The target is an Hpt domain-containing protein from Hydrogenophaga.

Target sequence: MQLIDHATLNELREALGDELDGIVKLYVDGLPEQSAHLVALLSASDWVALRRTAHSLKGSSISMGAEQLGALAAQIEKLAATGMGSTELDTAVARVAALALETANAYVESGWVRT

Starting binder sequence: SEEERILAQMRRVAEFFRGRIEKLEEELLEAVRSGDEELAELTKRQIELEIEMFQLAMRRLIGIYREVQAAQ

This is the structural model for those sequences.
Amino acid sequence: MQLIDHATLNELREALGDELDGIVKLYVDGLPEQSAHLVALLSASDWVALRRTAHSLKGSSISMGAEQLGALAAQIEKLAATGMGSTELDTAVARVAALALETANAYVESGWVRT
Amino acid sequence: SEEERILAQMRRVAEFFRGRIEKLEEELLEAVRSGDEELAELTKRQIELEIEMFQLAMRRLIGIYREVQAAQ
């Protein structure tokens, strides 16, 4: 499983041209806040909001080709849907901040985000 | 021909976004069946974003097609 699906991003670039730049930047710039939000919701034991926030991260990640982050978000969504905490959920949420940073860096280093 | 290549590209883009939207429609149906209105609303917004990207892509490709026609 790739960190970033470059084939998806290439198809988006061919379709959207320069319009893709702003779309990717918006996604990447939002990752730190979404990561922090998941941690806060876990700490509050707000399983409903945790599931919904994870669902949004999953959707935007799949849309932009962030396969690993999308898979981690999907795992969090599934675990939160049980309506109770677990060590597996704690571990998954704890990984989000680091994986989101790696993902954001990959977009920048691969030239998908312009500074 | 260059026109045929652009038309083929339009079809590929349409199929690309159709596949993404179909997956989201399955998620929307499940949210509706479970009665989760907030999840359904979030999924609708994701579908709207995909449609907006599709419309932008098609506007761009139609413009290119017209330029190629004008050059002939």
């Amino acid at each position: 499983m790739q960190l970033i699906d470059h084939a998806t991003l290439n198809e988006l670039r061919e379709a959207l041209g320069d319009e893709l730049d702003g779309i990717v930047k918006l996604y990447v710039d939002g990752l730190p806040e979404q990561s922090a939000h998941l941690v806060a919701l876990l700490s509050a034991s707000d399983w409903v909001a945790l599931r919904r926030t994870a669902h949004s991260l999953k959707g935007s990640s799949i849309s932009m080709g962030a396969e690993q982050l999308g898979a981690l978000a999907a795992q969090i969504e599934k675990l939160a849907a049980t309506g109770m905490g677990s060590t597996e959920l704690d571990t998954a949420v704890a990984r989000v901040a680091a994986l989101a940073l790696e993902t954001a860096n990959a977009y920048v280093e691969s030239g998908w985000v312009r500074t | 021909s260059e026109e045929e290549r652009i038309l083929a590209q339009m079809r590929r883009v349409a199929e690309f976004f159709r596949g993404r939207i179909e997956k989201l429609e399955e998620e929307l149906l499940e949210a509706v069946r479970s009665g989760d209105e907030e999840l359904a609303e979030l999924t609708k917004r994701q579908i709207e974003l995909e449609i907006e990207m599709f419309q932008l892509a098609m506007r761009r490709l139609i413009g290119i097609y017209r330029e190629v026609q004008a050059a002939q």

Every structure described here was computed, and every verdict on binding rests on those predictions rather than on measurement.

## Round 1: Asp36His

Asp36, in the loop between the binder's two helices, formed a salt bridge with the target's Arg51. With histidine there, the design was expected to be a weaker binder, and the starting sequence remained the working design. The variant could not be placed on the target with confidence. A mostly neutral histidine was probably a poor substitute for a carboxylate beside arginine.

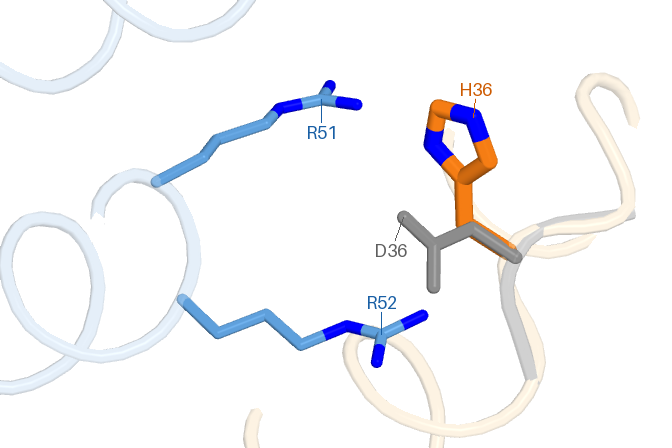
Asp36His overlaid on the starting pose near target Arg51 and Arg52, with the old side chain gray, the new one orange and target residues blue. In every panel, a dashed line is a polar contact in that particular model; the text counts only contacts that most of the models share.

## Round 2: Phe16Leu

On the binder's first helix, Phe16 rested against the target's Glu11 and Leu12. Replacing it with leucine was predicted to stabilize the complex greatly, and the mutation entered the working design. Leu16 kept the contact with Glu11 but no longer reached Leu12. A smaller hydrophobic group may have seated more easily in this design, though the contacts alone did not explain so large a gain.

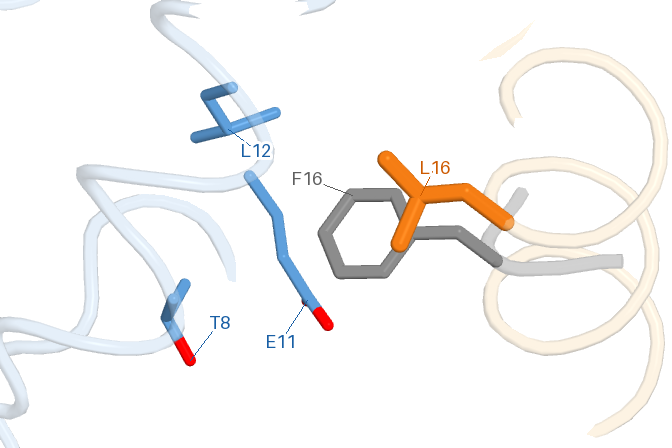
Phe16Leu beside target Thr8, Glu11 and Leu12.

## Round 3: Leu42Val

Leu42, on the binder's second helix, lay against the target's Arg52 and His55. The valine variant was expected to be a weaker binder, so leucine stayed. Val42 touched His55 and Ser56 but lost Arg52, suggesting that in this pose the shorter side chain could not reach the arginine's hydrocarbon stem.

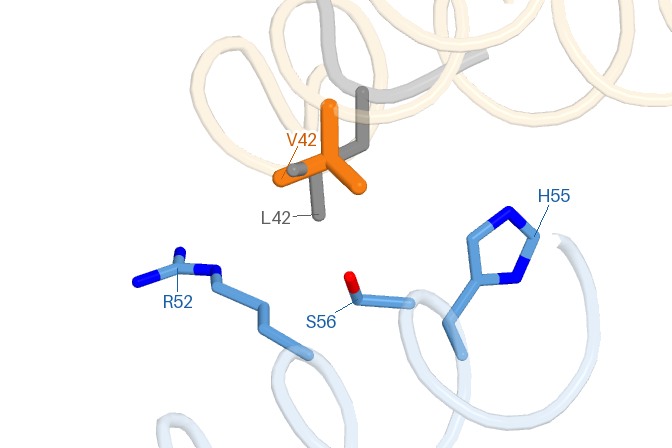
Leu42Val with target Arg52, His55 and Ser56.

## Round 4: Ile62Thr

Ile62, farther along the binder's second helix, had no consistent contact with the target. Mutating it to threonine left the predicted stability of the complex essentially unchanged, and the mutation was not kept. Thr62 also stayed clear of the target, which probably explained why the added polarity mattered so little.

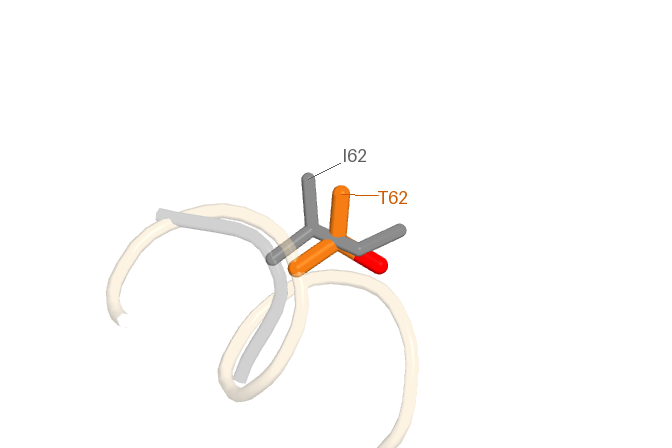
Ile62Thr, with no target residue near enough to be drawn.

## Round 5: Arg60Glu

Arg60, on the binder's second helix, hydrogen-bonded to the backbone of the target's Glu14 and Ala15 and leaned on its Leu16 and Gly17. Glutamate was predicted to destabilize the complex severely and was rejected. No reliable pose emerged. Backbone carbonyls at the end of a helix favor hydrogen-bond donors and positive charge, so an acid would probably both lose those bonds and be repelled.

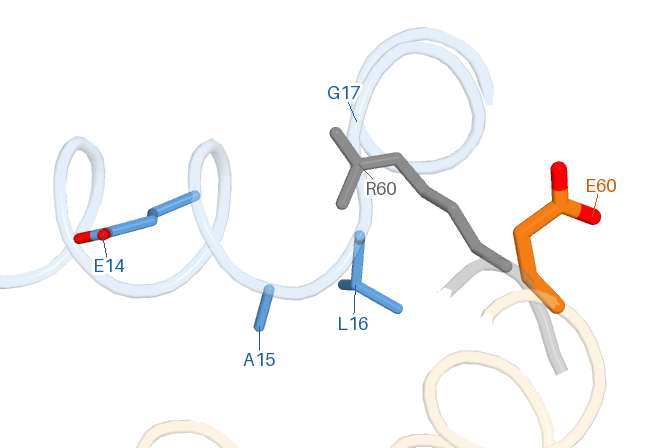
Arg60Glu beside target Glu14, Ala15, Leu16 and Gly17.

## Round 6: Leu39Ile

Near the start of the binder's second helix, Leu39 sat against the target's His55. Its isomer isoleucine gave what was expected to be a stronger binder, and Ile39 joined Leu16 in the working design. The new side chain touched the target's Arg51 as well as His55. With size and hydrophobicity preserved, the gain probably came from shape, since branching closer to the backbone could fit this surface more snugly.

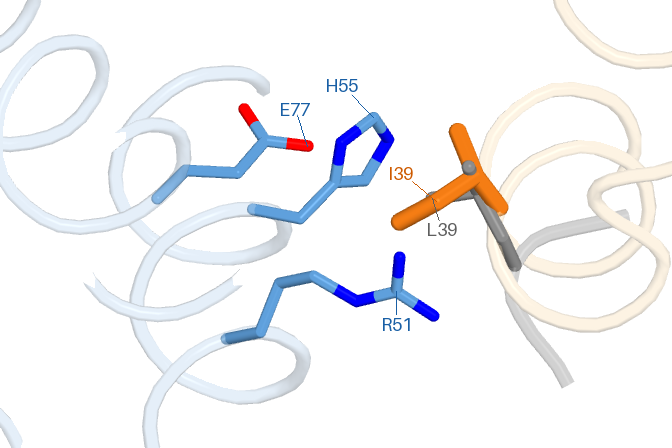
Leu39Ile among target Arg51, His55 and Glu77.

## Round 7: Leu16Phe

The binder's Leu16, in contact with the target's Glu11, was changed back to phenylalanine, now with Ile39 present. The complex was predicted to be about equally stable, and the working design kept leucine. Phe16 touched both Glu11 and Leu12 again. Elsewhere, binder Gln9 settled against target Glu14, while binder Ala57 lost target Leu16. These shifts may have offset one another. Leucine's large advantage in round 2 apparently depended on the surrounding sequence, so it could not be read as a general dislike of aromatic rings here.

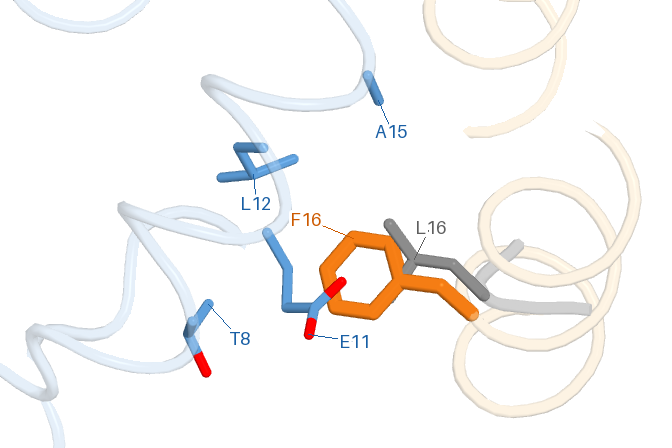
Leu16Phe near target Thr8, Glu11, Leu12 and Ala15.

## Round 8: Glu50Gln

Glu50, midway along the binder's second helix, hydrogen-bonded to the target's Ser63. The glutamine variant was expected to be a much weaker binder and was set aside. Gln50 still bonded to Ser63, although binder Met53 lost its contact with target Ile23. Because the two side chains are nearly the same shape, the charge seemed to matter, perhaps because a carboxylate accepts a hydrogen bond more strongly than an amide does.

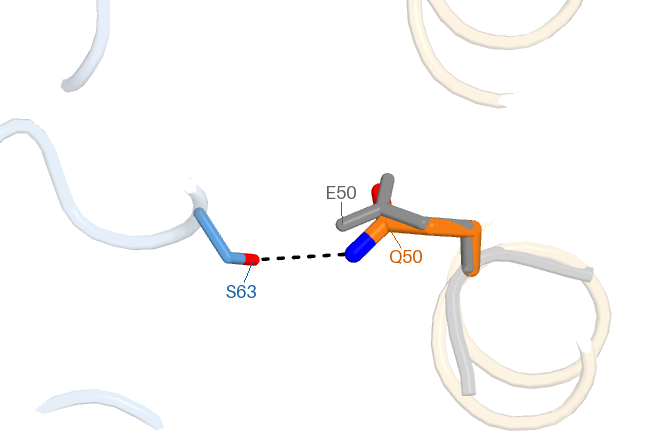
Glu50Gln next to target Ser63.

## Round 9: Leu61Lys

Leu61, on the binder's second helix, made no lasting contact with the target. Lysine was predicted neither to stabilize nor to destabilize the complex appreciably, and it was not adopted. Lys61 formed a hydrogen bond to the backbone of the target's Glu14, but binder Gln9 lost its own bond to that backbone. One donor seemed simply to have replaced another.

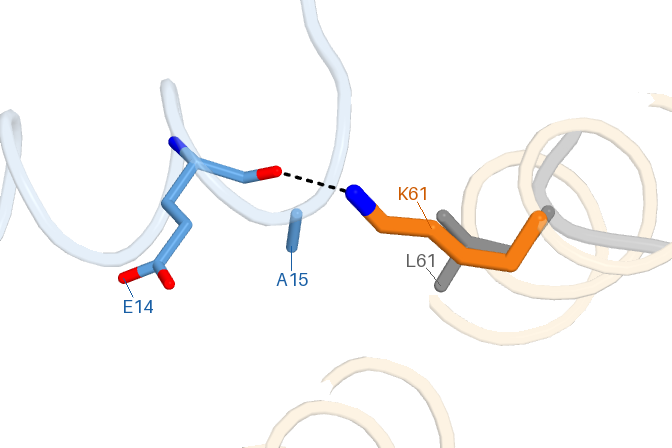
Leu61Lys near target Glu14 and Ala15.

## Round 10: Arg60Leu

In the working design, binder Arg60 bonded to the backbone of the target's Ala15 and lay across its Leu16 and Gly17. Substituting leucine was predicted to destabilize the complex substantially, so arginine stayed. Leu60 touched only the target's Leu16, which also gained a contact with binder Met53 and lost one with binder Ala57. Hydrophobic contact apparently could not make up for arginine's reach and its bond to the backbone.

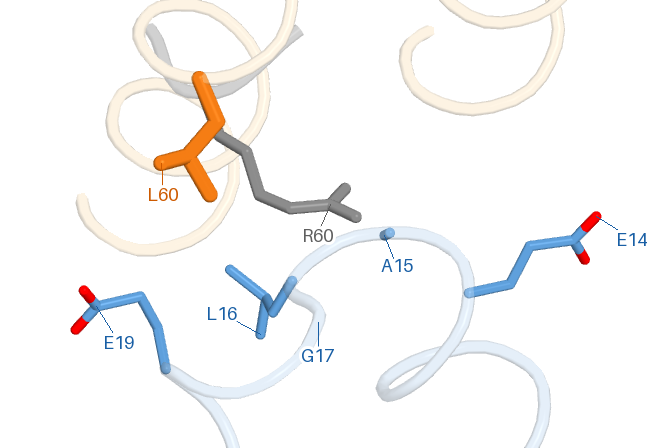
Arg60Leu with target Glu14, Ala15, Leu16, Gly17 and Glu19.

## Round 11: Phe17Tyr

Phe17, on the binder's first helix, only grazed the target's Leu12 and Ala15. Adding a hydroxyl to make tyrosine gave a design expected to be a far weaker binder, and it was dropped.

Tyr17 pressed against Leu12, and the surrounding interface rearranged. The binder's Arg12 gained a salt bridge and packing with target Glu11, and its Glu27 paired with target Lys58. Meanwhile, binder Val13 left target Ala15, binder Leu16 left target Glu11, and binder Arg20 lost a hydrogen bond to target Ser63. The hydroxyl probably had no comfortable place on this nonpolar patch and shifted the helix, at a cost the new salt bridges did not repay.

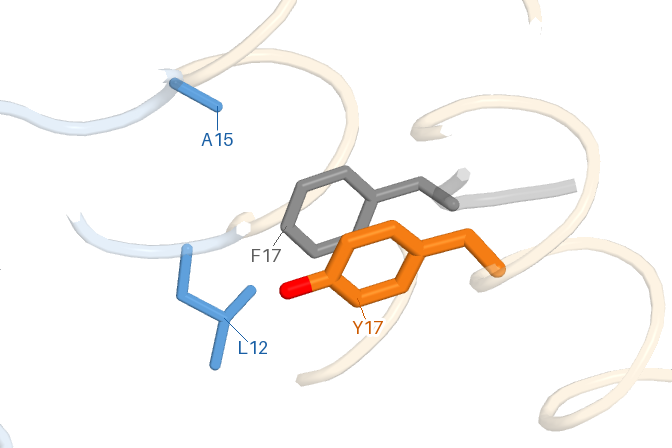
Phe17Tyr beside target Leu12 and Ala15.

## Round 12: Glu50Asn

The binder's Glu50, hydrogen-bonded to the target's Ser63, was next replaced by asparagine. This mutation was predicted to destabilize the complex sharply and was discarded. The model gave no trustworthy arrangement of the two chains. Asparagine removes the charge, as glutamine did, and is also shorter, so both results pointed to a need for the carboxylate.

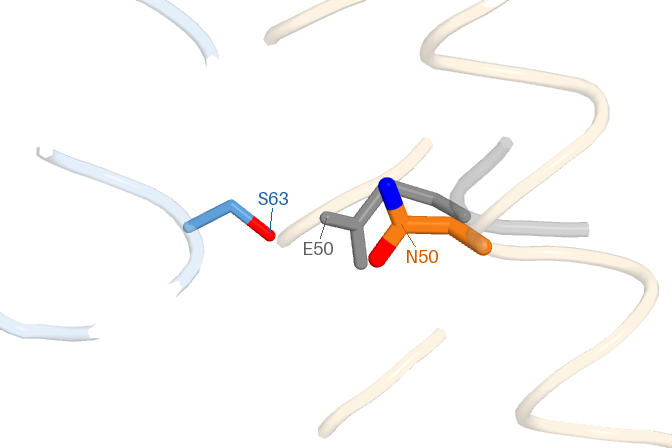
Glu50Asn near target Ser63.

## Round 13: Arg12Lys

Arg12, on the binder's first helix, made only glancing contact with the target's Glu14. With lysine, the design was expected to bind about as well as before, and arginine was retained. Lys12 did form a salt bridge with Glu14. Such a pair at the edge of an interface probably adds little, because water competes for both charges.

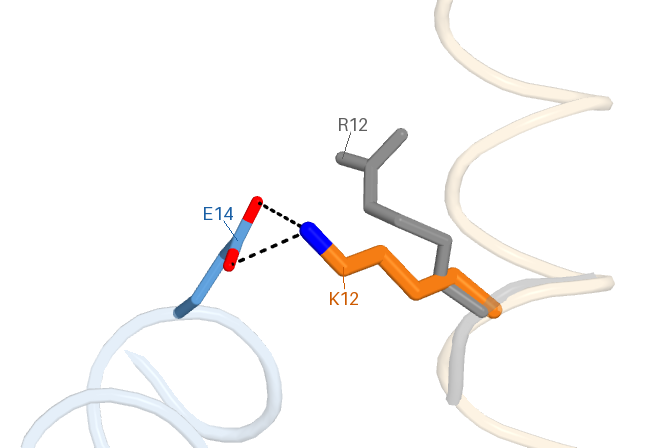
Arg12Lys next to target Glu14.

## Round 14: Arg60Asn

Asparagine was then tried in place of binder Arg60, which bonded to the target's Ala15 backbone and covered its Leu16 and Gly17. A weaker binder was expected, though the penalty was smaller than with glutamate or leucine, and the working design was unchanged. Asn60 only brushed the target's Leu16 and Glu19, while binder Met53 picked up a contact with that leucine. A neutral polar group may have been less disruptive here, but it seemed too short to bond to the backbone.

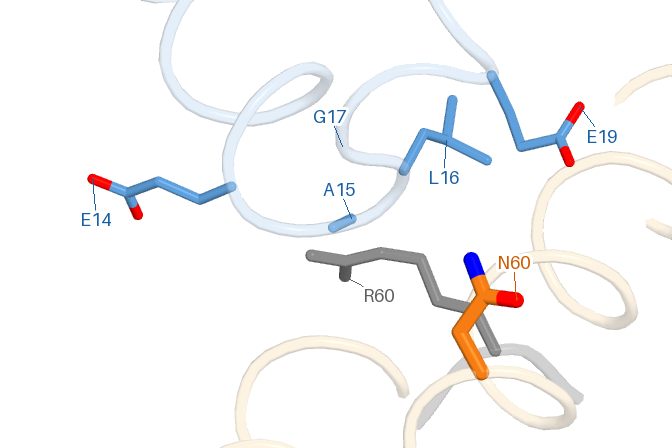
Arg60Asn alongside target Glu14, Ala15, Leu16, Gly17 and Glu19.

## Round 15: Leu16Met

The binder's Leu16, resting on the target's Glu11, was mutated to methionine. The change was predicted to destabilize the complex and was not carried forward. Met16 touched the same glutamate, so the contacts offered no explanation. Methionine is more flexible than either leucine or phenylalanine and may have cost more to hold in place.

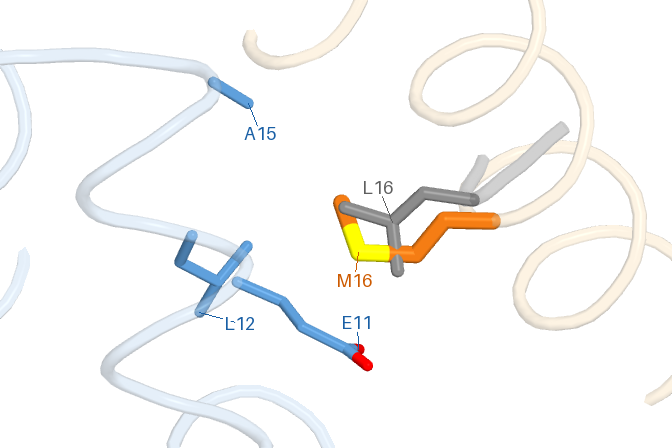
Leu16Met near target Glu11, Leu12 and Ala15.

## Round 16: Thr43Asp

Thr43, on the binder's second helix, hydrogen-bonded to the target's His55. Aspartate at this position was predicted to stabilize the complex, and it joined Leu16 and Ile39 in the working design. Asp43 bonded to the same histidine. A carboxylate was probably a better acceptor for the imidazole NH than a hydroxyl, and its charge may have suited a target helix that also carries Arg51, Arg52 and Lys58.

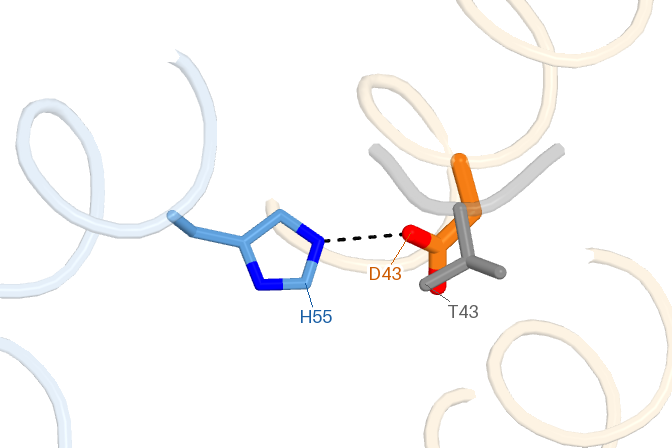
Thr43Asp beside target His55.

## Round 17: Ala57Arg

Ala57, on the binder's second helix, sat close against the target's Ala15 and Leu16. The arginine variant was expected to be a much weaker binder, so alanine remained. Its position on the target could not be predicted with confidence. A nonpolar spot that fitted a methyl group probably had no room for a long, charged side chain.

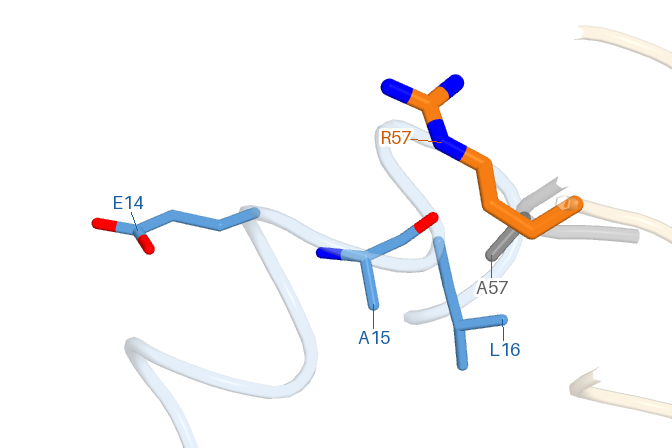
Arg57 in place of Ala57, near target Glu14, Ala15 and Leu16.

## Round 18: Arg20Gln

Arg20, on the binder's first helix, lay against the target's Leu12 and Ser63 and hydrogen-bonded to both the side chain and backbone of that serine. Glutamine was predicted to destabilize the complex greatly and was rejected. Gln20 merely skimmed the target's Thr8 and Ser63. Binder Leu16 moved from target Glu11 to Leu12, which binder Phe17 also engaged, and binder Arg12 formed a salt bridge with Glu11. These adjustments apparently could not replace the reach and hydrogen bonding of arginine's guanidinium group.

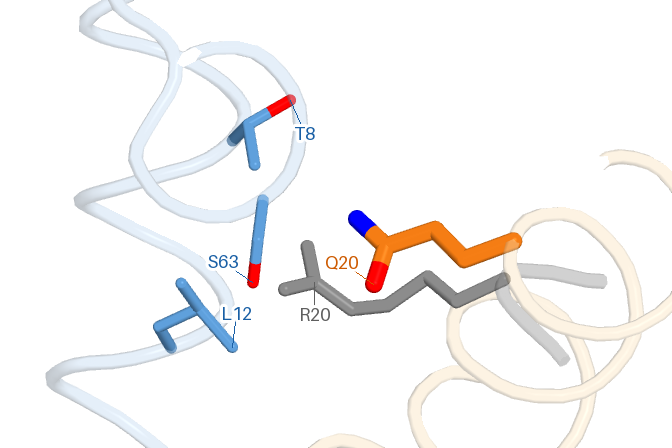
Arg20Gln with target Thr8, Leu12 and Ser63.

## Round 19: Leu42Val

Binder Leu42, still against the target's Arg52 and His55, was again changed to valine, now with Ile39 and Asp43 nearby. This time the predicted stability of the complex was about the same, and leucine stayed in the working design. Val42 kept both contacts and added the target's Ser56. Unlike in round 3, it reached Arg52, perhaps because the neighboring mutations had adjusted how the helix sat.

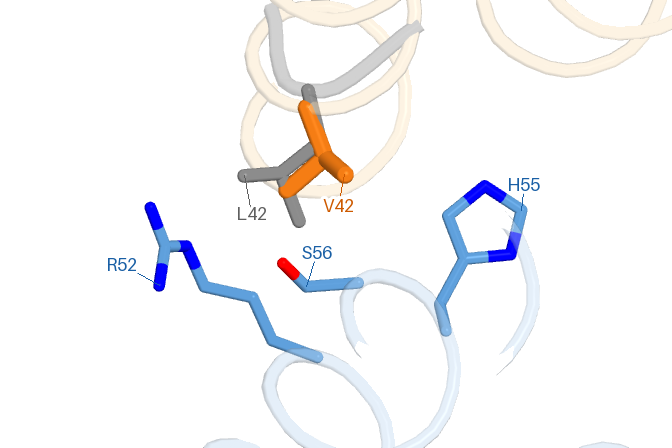
Leu42Val among target Arg52, His55 and Ser56.

## The overall best design

The best design carried Phe16Leu, Leu39Ile and Thr43Asp. Its interface was modelled with confidence, and it was expected to be a much stronger binder than the starting design.

Final binder sequence: SEEERILAQMRRVAELFRGRIEKLEEELLEAVRSGDEEIAELDKRQIELEIEMFQLAMRRLIGIYREVQAAQ

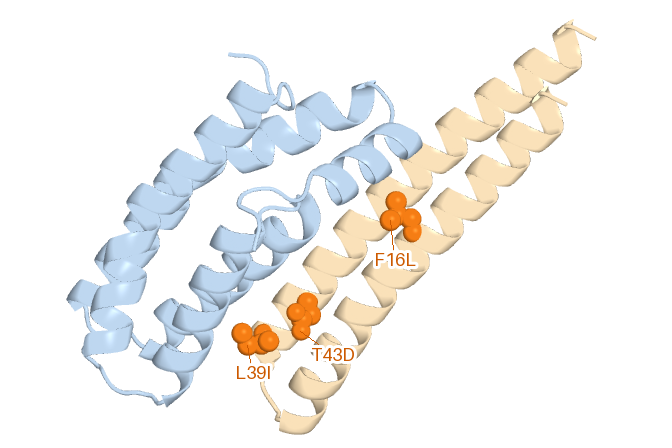
The whole final complex, with the target pale blue, the binder pale orange and the side chains that differ from the start shown as orange spheres.

## What the target wants

The predictions favored charged hydrogen-bonding partners at two sites. Around the target's Ser63, these were binder Arg20 and Glu50, neither of which tolerated a neutral amide. At the end of the target helix bearing Glu14 and Ala15, it was binder Arg60, which outperformed acidic, hydrophobic and short polar replacements.

Along the target's basic helix, the models favored acids combined with aliphatic packing. Binder Asp36 paired with Arg51, and Asp43 with His55, while Glu38 and Glu27, which were never varied, paired with Arg52 and Lys58. Isoleucine was preferred to leucine at binder position 39, against His55, and leucine was the safer choice at 42, where valine was tolerated in only one background.

Over the target's Glu11, Leu12, Ala15 and Leu16, the predictions favored well-fitted nonpolar groups on the binder: a small alanine at 57, phenylalanine at 17 and leucine at 16, where phenylalanine did as well once Ile39 was present. They argued against a long charged side chain at 57, a hydroxyl on the ring at 17 and methionine at 16. The mutations tried at binder positions 12, 61 and 62 made little predicted difference, even when they added a salt bridge or hydrogen bond.